# Substitutions in an antibody Fv modelled against a Cytophagales SCP2 domain-containing protein

Target, an SCP2 domain-containing protein from Cytophagales (possibly a single domain of it): MSLEETTQKVASLAEKKGGSIGKKIKFRFDEGVISLDDSSNPTKVTNEDDYADCTVKVSLENFNKLMNGEMNAMGAYMMGKIKIEGDMSVAMKLSNLF

Starting Fv, with heavy (HC) and light (LC) variable domains: VH: QVQLQESGPGLVKPSETLSLTCTVSGFTDDFFELHWVRQAPGKGLEWLGVIYDHGYPHYNTPFTSRLTISVDTSKNQFSLKLSSVTAADTAVYYCARTEMGAFAHWGQGTLVTVSS VL: EIVLTQSPDFQSVTPKEKVTITCRASQSVDIFLHWYQQKPDQSPKLLIKHASTLESGIPSRFSGSGSGTDFTLTINSLEAEDAATYYCQQSFNRTSTFGQGTKLEIK

In silico complex, binder last:
């Protein structure tokens, strides 16, 4: 699944569940970034590499598995498939979006 | 397998800039974070800041005006610059790398003395 | 800012005793708390990660427990080589806050 397709899925989730995180989260992939600004209404989703309270480093493949419920987030973190930069407390709120 | 080595001058004059380098070897991971931690003689550990592989640093609040942490990924070298030093900045300076938030890898540390 | 407060600051202990060191966080850090040992003129050494996971190569007499705000490092049957300063550290927010340290000496 491409970055563009993944961005569209994230934007769709944010439209339905915006405000549940309340912070800026960035997902970093080899292909680029998806920035989710949930600090204001409406939630803004872009591919701009802006400041975030929390950056989640993950492959596009594993990110899509997480969104589809095909991978456990904490298990993936403990195995090093997900890396968290910045505020871990923000990362703990990701389940509110997925 | 990850090894970290601090280097730099052991003596710095007051009001000048303290400058250190950390050289990292055994690094094969595309995701990393490197931290600077210091310890004044007889005191506890003090976290200074972090830099990530994409070059975004984050500093401990008291140091935001004086501290610069940077990376040269082509050389696997990380730098610390602390400006306007005083005797209170005399400490052993460590570079350290985390694994899932825990400091699993530490350099040996280097003593920097701030004195006239 | 998350503040970690260790107790005690200092303890004189007899070999083979059970030793307990506590770390209290000013707000919840979940399980993202880690323990270190530091001997004079040495770098800190990771003992326990994520509250209770023993780091590879660390003797089984060391154990950790807790979650949220209250954490404990336990040394079952202290050995002379365990004389050191012990630190807790949290990784829950953007900073990597350390406790003030607990110094153990052998009597």
């Amino acid at each position: 699944m491409s970055l563009e397709e993944t961005t569209q899925k994230v934007a769709s989730l944010a439209e339905k569940k915006g405000g549940s995180i309340g912070k800026k989260i960035k997902f970093r992939f080899d292909e680029g970034v998806i920035s989710l600004d949930d600090s204001s209404n409406p939630t803004k989703v872009t591919n701009e590499d802006d400041y975030a309270d929390c950056t989640v480093k993950v492959s596009l493949e594993n990110f899509n598995k997480l969104m589809n419920g095909e991978m456990n987030a904490m298990g993936a973190y403990m195995m090093g498939k997900i890396k968290i930069e910045g505020d871990m407390s923000v990362a703990m709120k990701l389940s509110n979006l997925f | 397998q990850v090894q970290l080595q601090e280097s730099g001058p052991g003596l710095v004059k007051p009001s000048e800039t303290l400058s250190l380098t950390c050289t990292v070897s055994g690094f094969t991971d595309d995701f990393f974070e490197l931290h600077w931690v210091r310890q004044a003689p007889g005191k506890g550990l003090e976290w200074l800041g972090v830099i990530y592989d994409h070059g975004y640093p984050h500093y401990n609040t008291p140091f935001t005006s004086r501290l610069t942490i940077s990376v040269d990924t082509s050389k696997n070298q990380f730098s610390l610059k602390l400006s306007s030093v005083t005797a209170a900045d005399t400490a052993v300076y460590y570079c350290a790398r985390t694994e899932m938030g825990a400091f699993a890898h530490w350099g040996q540390g280097t003593l920097v003395t701030v004195s006239s | 800012e998350i503040v970690l407060t260790q107790s005690p600051d200092f303890q004189s202990v007899t070999p083979k005793e059970k030793v307990t060191i506590t770390c209290r966080a000013s707000q919840s850090v979940d399980i993202f708390l880690h323990w270190y040992q530091q001997k004079p003129d040495q770098s800190p050494k990771l003992l326990i990660k994520h509250a209770s996971t023993l780091e590879s190569g660390i003797p089984s007499r060391f154990s950790g427990s807790g979650s949220g705000t209250d954490f404990t490092l336990t040394i079952n049957s202290l050995e002379a080589e365990d004389a050191a300063t012990y630190y807790c550290q949290q990784s829950f927010n953007r900073t990597s806050t350390f406790g003030q340290g607990t110094k153990l000496e052998i009597k």

The site spanned a hydrophobic helical patch (target Met74, Tyr77, Met78, Met88 and Met92), charged strands (Lys26, Arg28, Lys57, Lys83 and Glu85) and acidic loops around Tyr51 and Gly86. Initially, HC Met100, LC Phe32, LC His50 and LC Phe92 met the helices, CDR-H1 and CDR-H2 faced the strands, and LC Arg94 lay against the loops. Numbering is sequential along each chain, and antibody residues carry HC or LC.

Structures and outcomes alike were computed rather than measured, so read every effect on binding as a prediction. Each mutant was built from, and compared with, the best design so far.

1. HC p.Tyr52Arg was predicted to impair binding severely. The CDR-H2 tyrosine had rested against target Glu85 and hydrogen-bonded to the Gly86 backbone. Arginine might seem a natural partner for glutamate, but the mutant could not be placed reliably on the target. A nearby opposite charge was not enough.

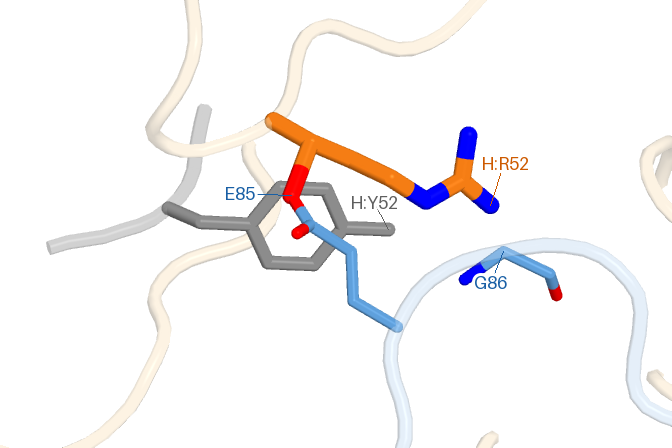
HC p.Tyr52Arg is shown with the old side chain in gray, the new one in orange, and target Glu85 and Gly86 in blue. Only one of the repeated predictions is pictured each time, with dashes for its possible hydrogen bonds; the description keeps to bonds found in a majority of the models.

2. HC p.Tyr52Arg/p.Met100Phe was strongly disfavored by the calculation. HC Met100 in CDR-H3 had contacted target Tyr77 and Met78, with a backbone hydrogen bond to Tyr77. No dependable complex emerged, and since the arginine alone had already had that effect, the phenylalanine could not be judged.

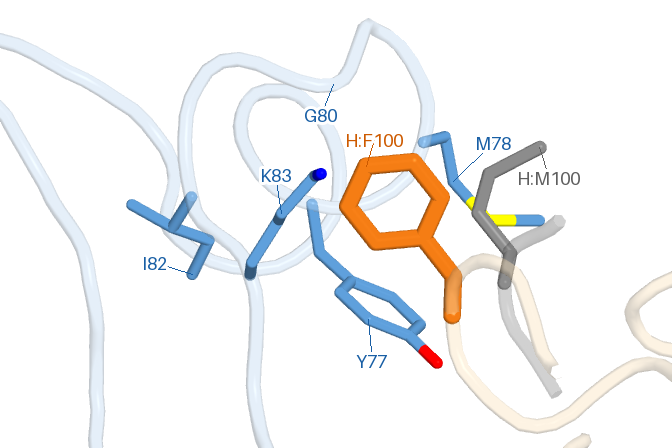
HC p.Met100Phe is shown with target Tyr77, Met78, Gly80, Ile82 and Lys83.

3. With HC p.Tyr52Lys, the modelled interaction got much weaker. The binding arrangement was again uncertain, leaving no clear replacement for the tyrosine's contacts with target Glu85 and Gly86. Taken with the arginine result, this suggested that long, positive side chains suited the position poorly.

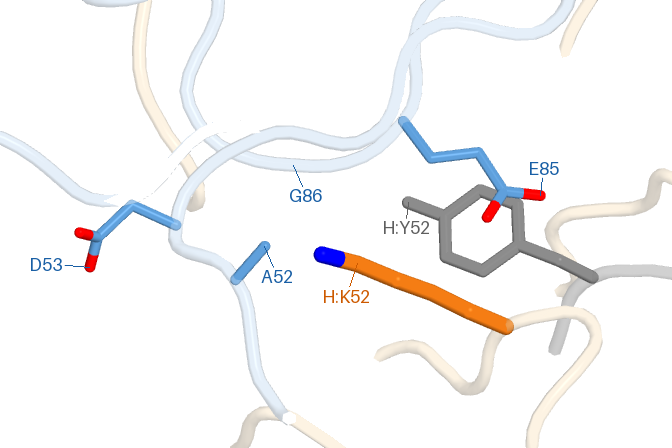
HC p.Tyr52Lys appears beside target Ala52, Asp53, Glu85 and Gly86.

4. LC p.Phe92Gln was expected to reduce affinity sharply. This CDR-L3 phenylalanine had leaned on target Ser89 while its backbone hydrogen-bonded to those of Met88 and Ser89. Glutamine could in principle make the same backbone bonds, yet the mutant had no trustworthy placement, so the ring may have helped seat the loop.

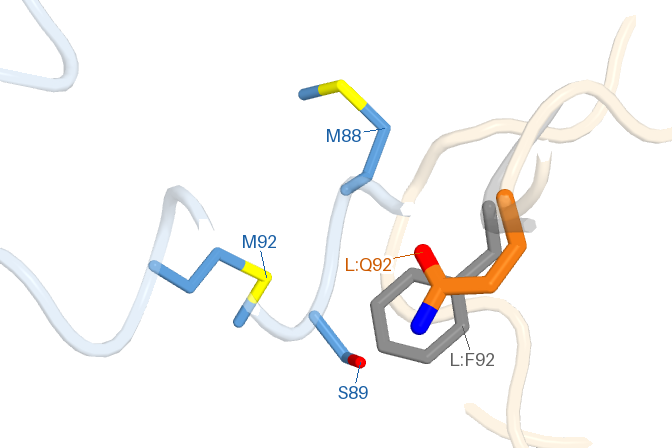
LC p.Phe92Gln is drawn with target Met88, Ser89 and Met92.

5. HC p.Asp53Glu/LC p.Phe32Lys was predicted to diminish binding greatly. HC Asp53 had formed a salt bridge with target Lys57 near the like-charged Glu85, and LC Phe32 in CDR-L1 had nestled against Tyr77, Met88 and Met92. The new contacts could not be established. Putting a charge in that hydrophobic patch was a plausible cost, but neither substitution was tested alone.

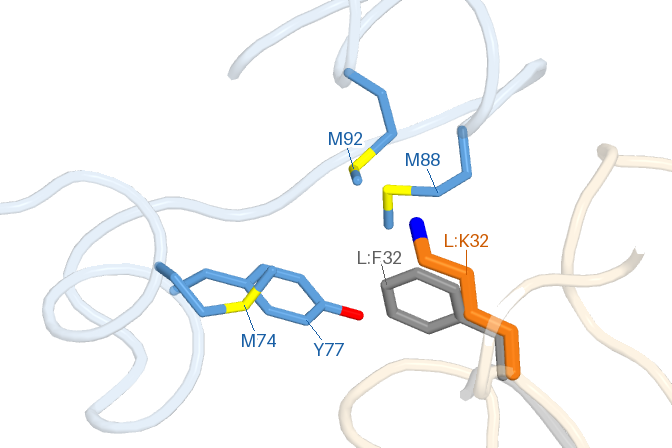
LC p.Phe32Lys is overlaid on the earlier design's pose, with target Met74, Tyr77, Met88 and Met92.

6. HC p.Phe31Trp left predicted binding about the same. The CDR-H1 phenylalanine had lain against target Lys57 and Lys83, whereas tryptophan only grazed Lys83. Elsewhere, LC Phe32 gained contact with target Met74 and LC Arg94 lost contact with Asp87. The larger ring offered no net benefit, and the starting Fv remained the best design so far.

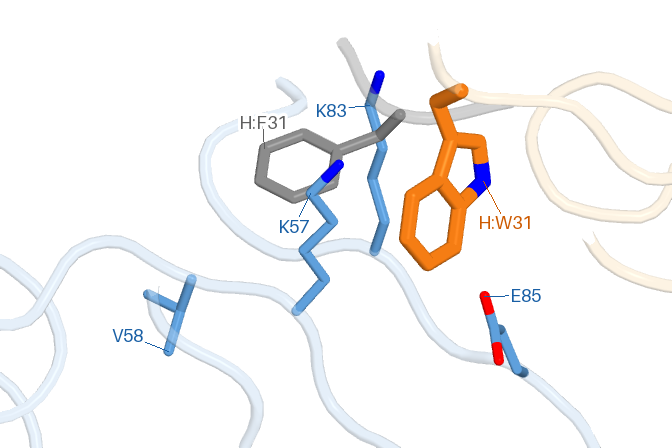
HC p.Phe31Trp is shown with target Lys57, Val58, Lys83 and Glu85.

7. HC p.Gly101Met/LC p.Arg94Lys was predicted to boost binding greatly. The CDR-H3 glycine had scarcely reached target Tyr77, while methionine packed against Met88. The LC lysine kept a hydrogen bond to target Tyr51 and contact with Asp87 but shed the arginine's other loop contacts. HC Phe31 also gained target Ile84, and LC Phe32 gained Met74. Fuller coverage of the hydrophobic patch was a plausible explanation, though the pairing obscured each substitution's share. Both were carried forward.

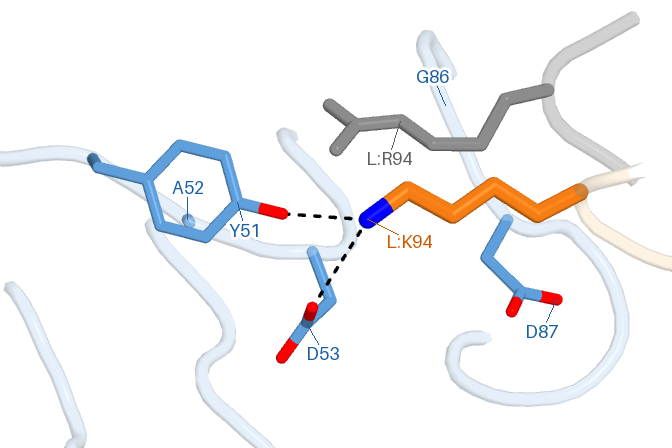
LC p.Arg94Lys appears with target Tyr51, Ala52, Asp53, Gly86 and Asp87.

8. The calculation disfavored LC p.His50Leu. In the best design so far, this CDR-L2 histidine touched target Tyr77 and Met78 and hydrogen-bonded to Tyr77. Leucine preserved the packing but could not supply the bond, suggesting that a polar group was useful even on this greasy surface. HC Glu33 also came close to the like-charged target Glu85.

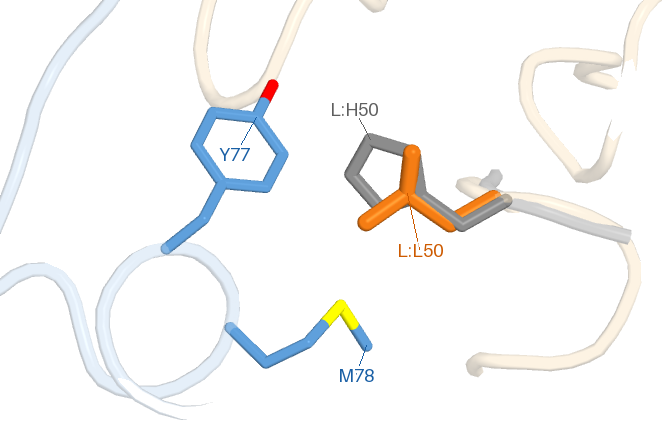
LC p.His50Leu is drawn beside target Tyr77 and Met78.

9. LC p.Asn93Thr made the modelled interaction far weaker. The CDR-L3 asparagine had only brushed target Asp87 and Ser89, but the mutant Fv sat differently, with threonine against Glu70, outside the original site. A branched side chain might have altered the loop's shape; the sparse original contacts did not explain the shift.

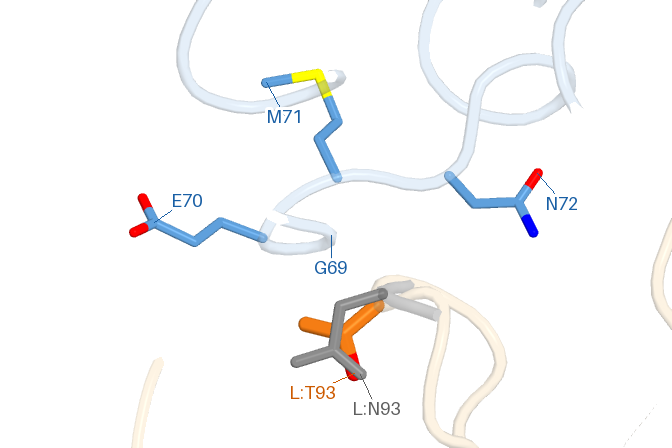
LC p.Asn93Thr is shown with target Gly69, Glu70, Met71 and Asn72, the old binder overlaid on the new pose.

10. HC p.Met101Pro was expected to reduce affinity. Packing against target Met88 gave way to a glancing contact with Tyr77, and neighboring HC Met100 lost its backbone hydrogen bond to Tyr77. Proline probably both lacked the reach of methionine and constrained the loop. The methionine stayed.

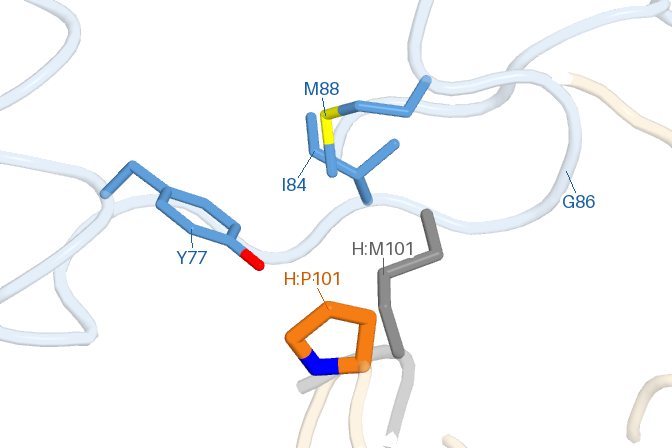
HC p.Met101Pro appears with target Tyr77, Ile84, Gly86 and Met88.

11. LC p.His50Asp was predicted to impair binding. Aspartate still touched target Tyr77 but lost the hydrogen bond and the Met78 contact. HC Phe31 also lost target Ile84, LC Phe32 lost Met74, and HC Glu33 approached the like-charged Glu85. A new salt bridge from HC Asp53 to target Arg28 and a hydrogen bond from HC His54 to Asp49 did not compensate. Histidine apparently combined packing and hydrogen bonding in a way neither replacement matched.

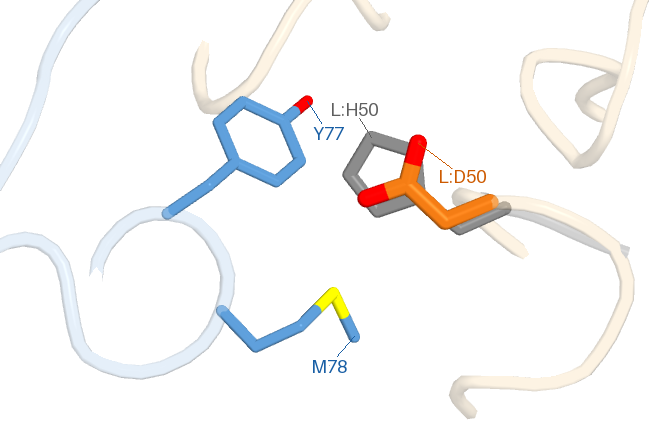
LC p.His50Asp is shown beside target Tyr77 and Met78.

12. HC p.Tyr52Asn was predicted to improve binding. Tyrosine had been lying against target Glu85 and Gly86, while asparagine made only marginal contact with Glu85. The gains appeared nearby: HC Phe31 packed against target Arg28, HC Asp53 formed a salt bridge with it, and HC His54 hydrogen-bonded to Asp49. A small, neutral residue may have let the loops settle in a way that arginine and lysine had not. The substitution was kept.

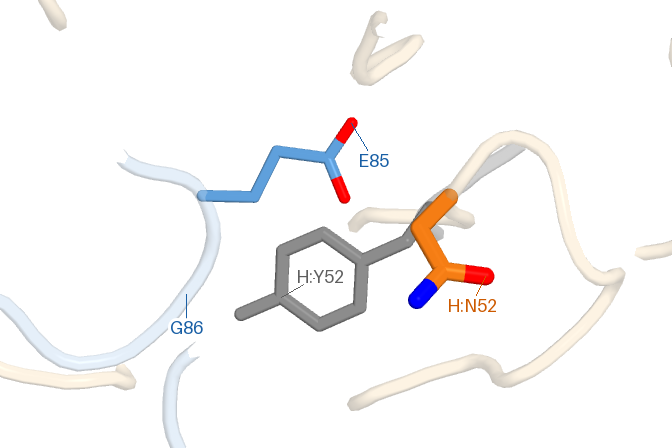
HC p.Tyr52Asn is drawn with target Glu85 and Gly86.

13. LC p.Phe92Thr was heavily disfavored by the calculation. Phenylalanine had maintained its packing against target Ser89 and its backbone bonds to Met88 and Ser89, but threonine yielded no credible binding geometry. As with glutamine, a smaller polar side chain seemed unable to stand in for the ring.

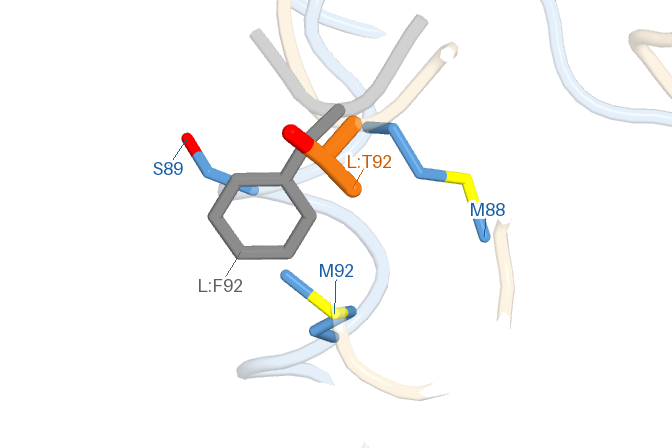
LC p.Phe92Thr appears beside target Met88, Ser89 and Met92.

14. HC p.His54Arg was expected to enhance affinity. A hydrogen bond to target Asp49 became a salt bridge, and the arginine also lay against target Arg28. The HC Asp30 backbone gained a hydrogen bond to Arg28, and HC Tyr56 gained one to the target Tyr51 backbone. These additions apparently outweighed any repulsion from target Lys26 and Arg28, and the mutant became the best design so far.

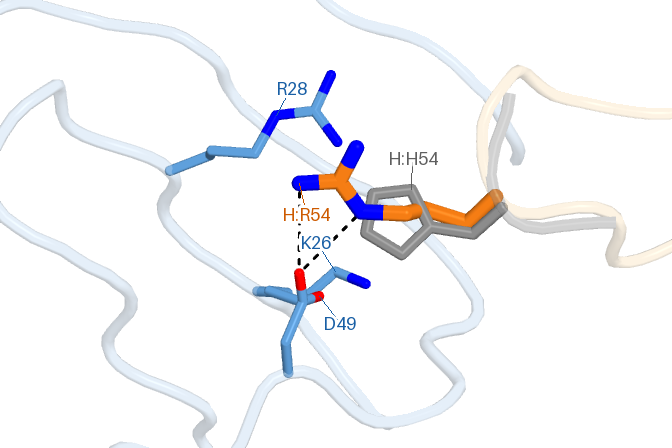
HC p.His54Arg is shown with target Lys26, Arg28 and Asp49.

15. With LC p.Asn93Arg, the modelled interaction was essentially unchanged. Arginine, like asparagine, only skimmed target Asp87 and Ser89. LC Phe92 gained contact with target Met88, while LC Phe32 lost Met92. The position thus accepted a long side chain, hinting that shape had been threonine's difficulty. The arginine was not carried forward.

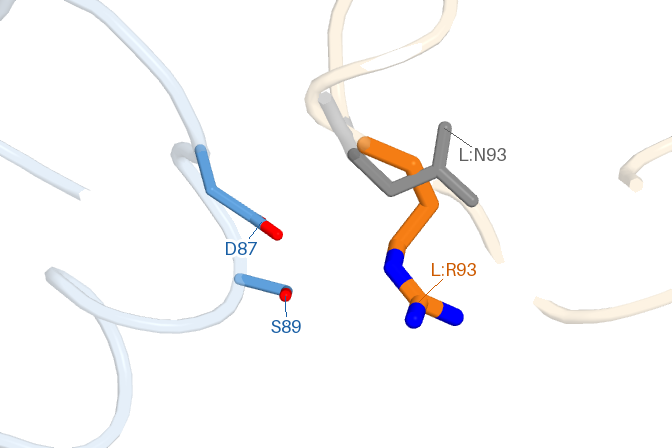
LC p.Asn93Arg is drawn beside target Asp87 and Ser89.

16. HC p.Asp30Gly was predicted to diminish binding. Glycine retained the backbone hydrogen bond to target Arg28 but lost the salt bridge with Lys57, and HC Arg54 no longer packed against Arg28. The missing charge, perhaps with added flexibility in CDR-H1, was a likely cause. The aspartate stayed.

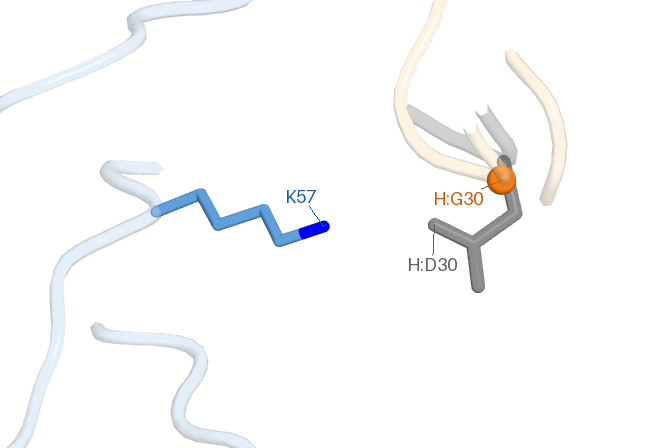
HC p.Asp30Gly appears with target Lys57.

The best design overall was mutant 14, which carried HC p.Tyr52Asn/p.His54Arg/p.Gly101Met and LC p.Arg94Lys and was predicted to bind far better than the starting Fv.

Its sequence: VH: QVQLQESGPGLVKPSETLSLTCTVSGFTDDFFELHWVRQAPGKGLEWLGVINDRGYPHYNTPFTSRLTISVDTSKNQFSLKLSSVTAADTAVYYCARTEMMAFAHWGQGTLVTVSS VL: EIVLTQSPDFQSVTPKEKVTITCRASQSVDIFLHWYQQKPDQSPKLLIKHASTLESGIPSRFSGSGSGTDFTLTINSLEAEDAATYYCQQSFNKTSTFGQGTKLEIK

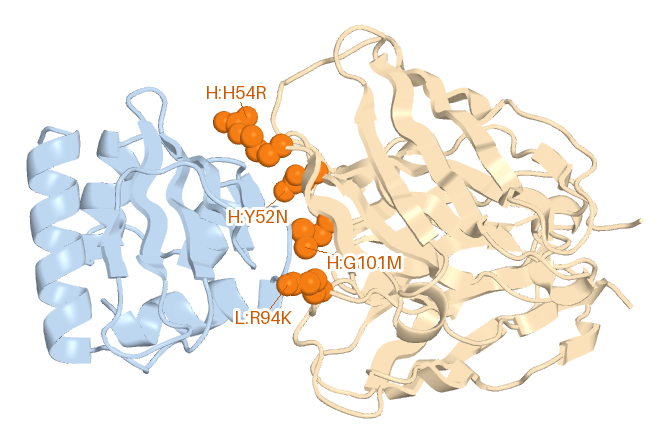
The whole final complex is shown with the target in pale blue, the binder in pale orange, and side chains that differ from the start as orange spheres.

On the target's helices, the predictions favored hydrophobic coverage supported by hydrogen bonds. That meant methionine at HC 101 against target Met88, histidine at LC 50 bonding to Tyr77, and phenylalanine at LC 92 beside Ser89. HC Met100 and LC Phe32 completed this surface, although neither was varied alone.

Along the strands and loops, they favored complementary charges: aspartate at HC 30 for target Lys57 and arginine at HC 54 for Asp49. The final model also paired HC Asp53 with target Arg28 and LC Lys94 with target Asp53, though their separate contributions were untested. HC 31 accepted either aromatic residue tried, while HC 52 did best with a small, neutral asparagine, which hydrogen-bonded to target Glu85 in the final model.

The predictions argued against long positive side chains at HC 52, smaller polar ones at LC 92, threonine at LC 93, proline at HC 101, glycine at HC 30, and replacements at LC 50 that gave up the hydrogen bond to target Tyr77.